Scientist: The target is a nitroreductase from Bacillota: MNEAAILQKRHAIRKYSKEVIDQDTIRKLRQMIEACNKESGLHIRMYLQEPKAFQSFFTHFGRFSNVENYIALIGKPGEKLEENCGYYGEKIVCQAIALGLDTCWVAGSFQRKHIPIHDDEQLCCVIAIGYGKESGKPHKSKPIEELCVAETKMPSWFLDGMRCVQIAPTAMNKQQFQFTLHQDHCVSVKALSGKYSKIDLGIVKYHFEAGAGQAAWKWKD

The starting minibinder is: MSDEEFEKLKDELEKKLIKGAREFAKEEGLELDEEEVYKYLFGDAETDEEKVKSLKKFIERLREIGEITDEEAKIFKEVVERIFAFY

Colleague: Every structure and outcome here comes from computation, with no laboratory measurement behind it.

Scientist: Step one swaps Y38I, L41I, K51R and Y87Q into the binder. On the target, Y38 touches H60 and F61, L41 touches F57, K51 touches F61, and Y87 touches W105 and P169 through A171. Is that a predicted improvement or regression?

Colleague: A large improvement, making this the incumbent. I38 adds target F57, I41 moves to F61, R51 lies near R14, and Q87's backbone hydrogen-bonds to R14. Binder F86 now occupies Y87's former site. Better seating of the tail may help, but no swap can be credited alone.

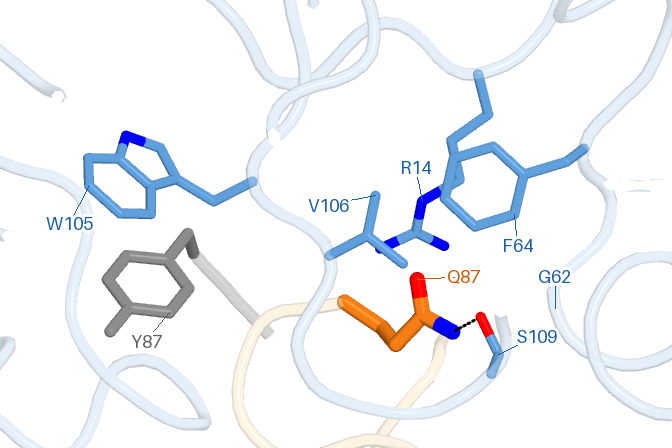
Y87Q near target R14 and W105, old binder overlaid on the new pose, with the old side chain gray, the new orange and target residues blue. Dashes in these pictures mark polar contacts in a single prediction; the description keeps to bonds found in a majority of the models.

Scientist: I only have budget for predicted gains. Does L13H qualify? In helix 1, L13 rests on target F58.

Colleague: It doesn't; predicted binding falls sharply. H13 still reaches F58, but binder L17 loses it. Polar histidine probably suits this greasy patch less than leucine.

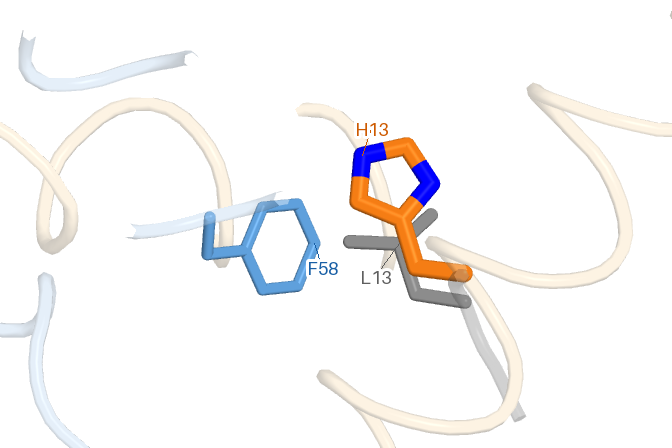
L13H beside target F58.

Scientist: In helix 2, E34 leans on target F57. Is E34R expected to keep, gain or lose binding?

Colleague: It is likely to lose binding. R34 only grazes F57, and binder F84 loses target F58. Looser packing may be responsible.

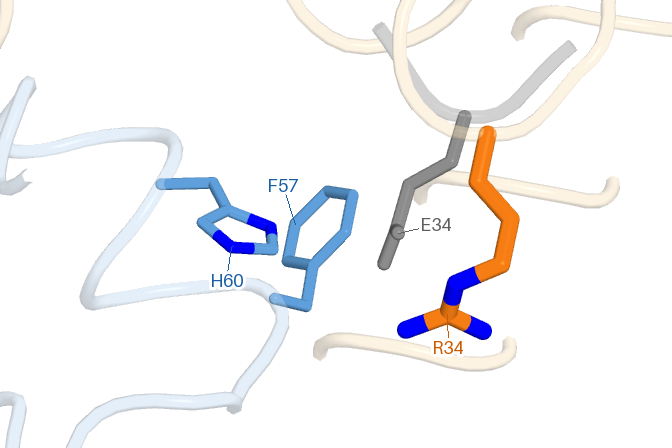
E34R near target F57 and H60.

Scientist: The tail's F86 sits among target W105, A107, T170, A171, I199 and I203. Would you expect F86Y to help engagement?

Colleague: Yes, it should help, and it joins the incumbent. Y86 trades the isoleucines for target Y196 and D200, hydrogen-bonding to D200. The hydroxyl probably adds a polar anchor while the ring stays packed.

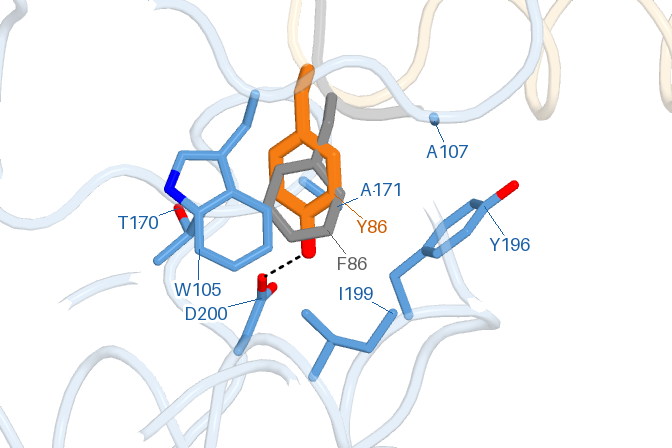
F86Y among target W105, Y196 and D200.

Scientist: Do F6Y, K10S, E35S and R82K together gain or lose predicted affinity? F6 touches target G108, K10 hydrogen-bonds to the G108 and F110 backbones, E35 pairs with R63, and R82 touches K195 and Y196.

Colleague: They lose heavily in the prediction, and the pose shifts. Y6 and K82 hydrogen-bond to target G108, but neither serine holds a contact. They are probably too short to replace the lost links.

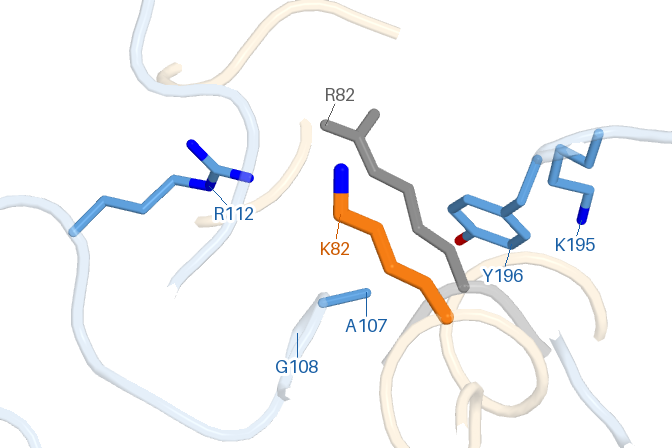
R82K near target G108, K195 and Y196.

Scientist: Are E81L, F84M, A85N and Q87S a predicted improvement or regression? E81 skims target M172, F84 touches F58, F61 and G62, A85 meets M172 and Y196, and Q87 meets R14.

Colleague: A large regression. N85 and S87 add hydrogen bonds, but M84 leaves target F58 and G62, and N85 leaves Y196. The new bonds may not repay the lost packing.

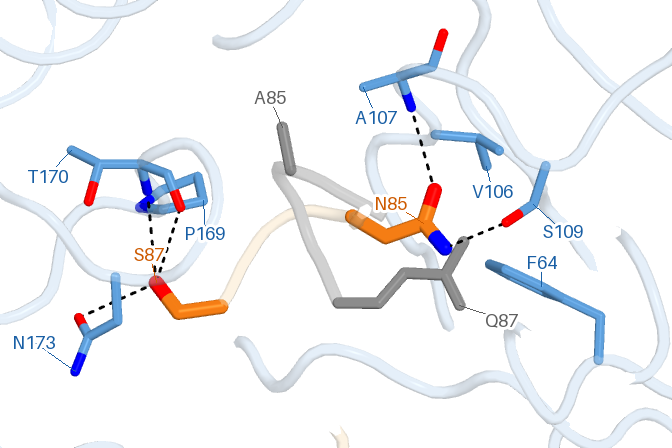
A85N and Q87S near target A107, S109, T170 and N173.

Scientist: Do E14W, I38F, A85R and Y86R earn my budget? E14 touches target F57 and F58, I38 touches F57, H60 and F61, A85 meets M172 and Y196, and Y86 bonds to D200.

Colleague: No, predicted binding drops steeply. The model cannot place this binder reliably, so contacts offer no explanation.

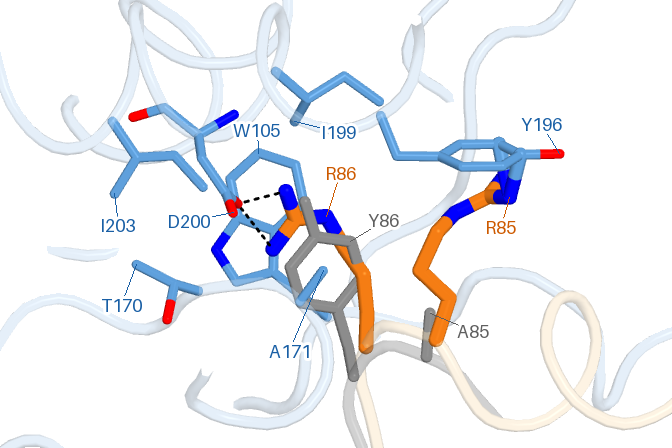
Y86R and A85R with target W105, Y196 and D200.

Scientist: What is expected of E7D, I41L, F42L and F84Y? E7 pairs with target R112, and the other three touch F61.

Colleague: They likely keep binding level, so the incumbent stays. D7 retains the salt bridge, both leucines cover target F61, and Y84 adds a hydrogen bond to F58's backbone. Each preserves its chemical character, though gains and losses could be cancelling.

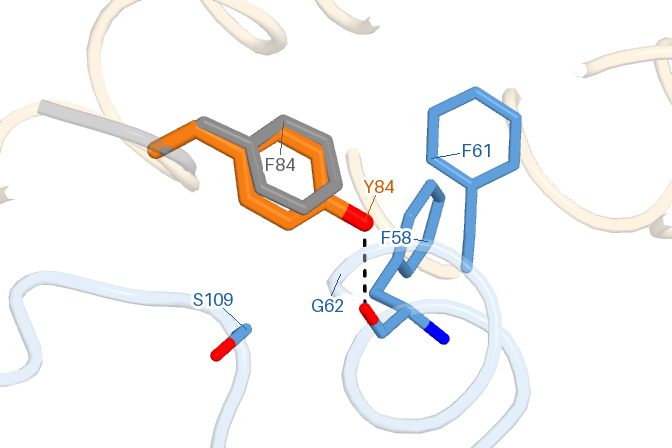
F84Y among target F58, F61, G62 and S109.

Scientist: Would A85Q help? A85 nestles against target Y196 and shares a backbone hydrogen bond with M172.

Colleague: No, it should hinder engagement greatly. The bond survives, but the Y196 contact goes, and binder F84 loses target F58 and G62. A bigger side chain probably unseats its neighbours.

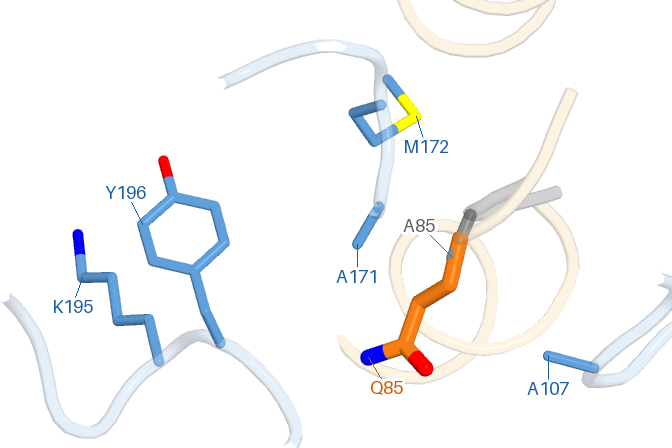
A85Q near target M172 and Y196.

Scientist: In helix 4, I83 touches target F58 and forms backbone hydrogen bonds with G108 and S109. Does I83L gain or lose affinity?

Colleague: It loses much predicted affinity. L83 still touches F58 and S109, but both bonds vanish. Isoleucine's branching near the backbone may position the chain for them.

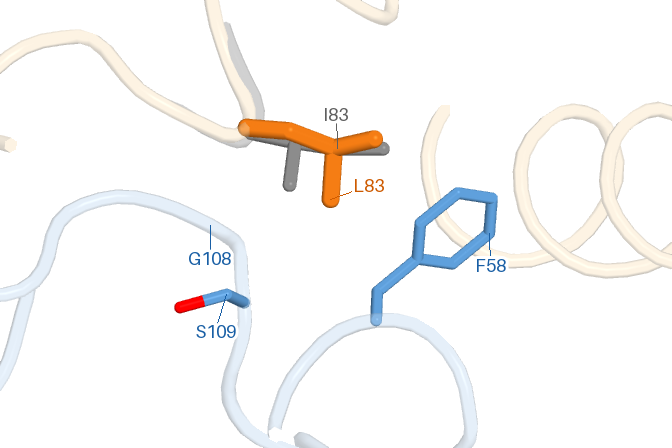
I83L beside target F58, G108 and S109.

Scientist: Back to A85, against target M172 and Y196. Is A85P a predicted improvement or regression?

Colleague: A large regression. P85 moves to target R14 and F64, losing both former partners. Proline has no backbone NH and restricts the chain, which probably reroutes the tail.

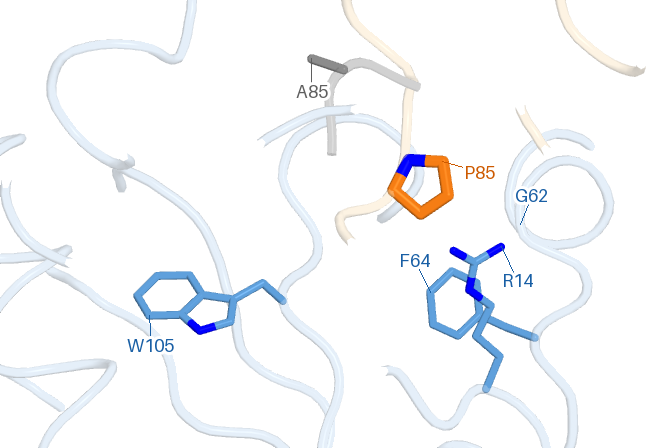
A85P near target R14 and F64, old binder overlaid on the new pose.

Scientist: Do D3W, E7Q, E35R and I38Y qualify for my budget? D3 and E7 pair with target R112, E35 pairs with R63, and I38 touches F57, H60 and F61.

Colleague: They don't; modelled binding is far lower. W3 packs against target F110, R112 and L123, but those salt bridges disappear, and Y38 misses H60. Removing acids that face arginines is a plausible cause.

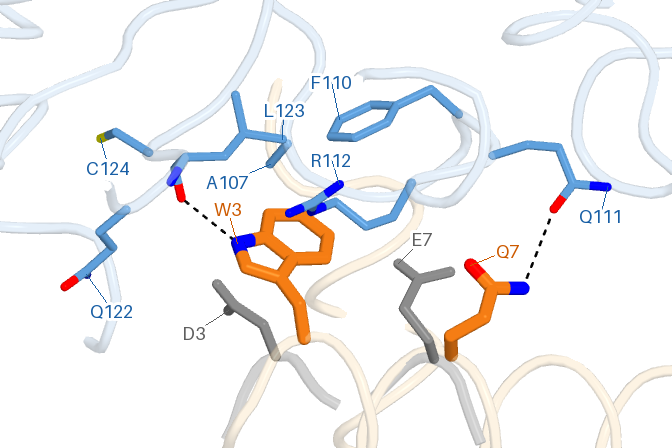
D3W and E7Q near target F110, R112 and L123.

Scientist: Should L17A, L55F, R82Y and I83M keep, gain or lose binding? L17 covers target F57 and F58, L55 touches F61, R82 touches K195 and Y196, and I83 bonds to G108 and S109.

Colleague: They are predicted to lose a lot. F55 adds target F57 and Y82 bonds to G108, but A17 hardly reaches F57 and M83 loses its G108 bond. Thinner coverage from helix 1 may contribute.

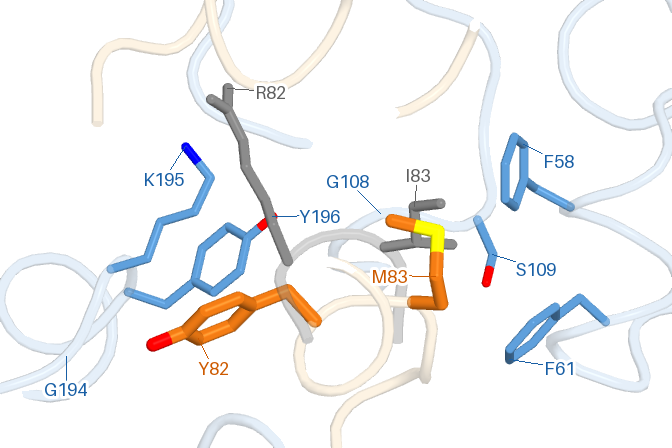
R82Y and I83M near target F58, G108 and Y196.

Scientist: Would F6Y, E34N, R82Q and F84V help? F6 touches target G108, E34 touches F57, R82 meets K195 and Y196, and F84 covers F58, F61 and G62.

Colleague: No, they should hinder engagement badly. Y6 only brushes the target, N34 disengages, Q82 keeps its Y196 bond, and V84 retreats to M172. Losing the ring at 84 may matter, as with methionine earlier.

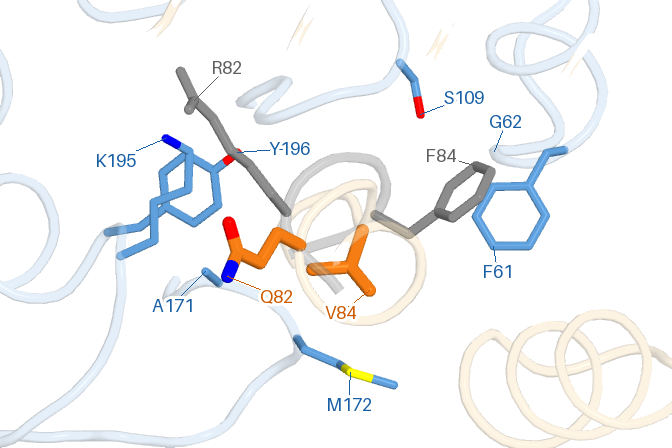
R82Q and F84V near target F61, M172 and Y196.

Scientist: Do E7R, I38L, R51L and L55T gain or lose affinity? E7 pairs with target R112, I38 touches F57, H60 and F61, R51 grazes F61 and R63, and L55 touches F61.

Colleague: Predicted affinity falls a long way. L38 keeps its partners, and L51 and T55 touch target F61, but R7 finds no stable contact. Repulsion from R112 is a likely contributor.

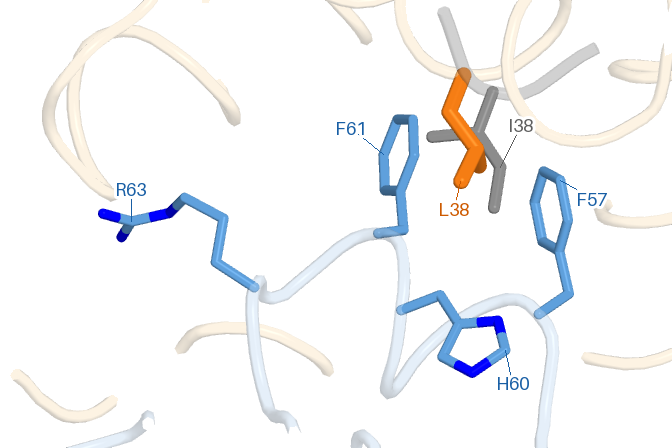
I38L beside target F57, H60 and F61.

Scientist: Which design comes out best?

Colleague: The one carrying Y38I, L41I, K51R, F86Y and Y87Q, predicted to bind far better than the start, with a confidently modelled interface: MSDEEFEKLKDELEKKLIKGAREFAKEEGLELDEEEVIKYIFGDAETDEERVKSLKKFIERLREIGEITDEEAKIFKEVVERIFAYQ

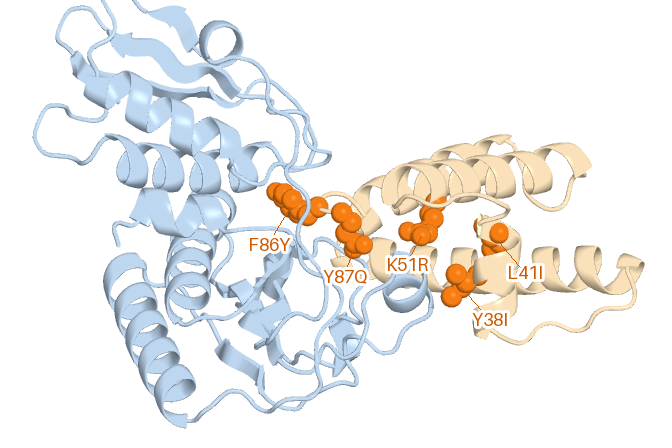
The final complex, target pale blue and binder pale orange, with side chains changed from the start as orange spheres.

Scientist: What does this target want from a binder?

Colleague: The predictions favor hydrophobic side chains at binder positions 13, 17, 38, 41, 42 and 55, covering target F57, F58 and F61. Single swaps support leucine at 13, glutamate at 34, isoleucine at 83, a small alanine at 85, and tyrosine at 86 reaching target D200.

Grouped swaps suggest, less firmly, an aromatic ring at 84, lysine at 10, and acids at 3, 7 and 35 facing target R112 and R63. The predictions disfavor reversing those charges, putting histidine at 13 or bulk or proline at 85, and disturbing the backbone bonds to target G108, S109 and M172.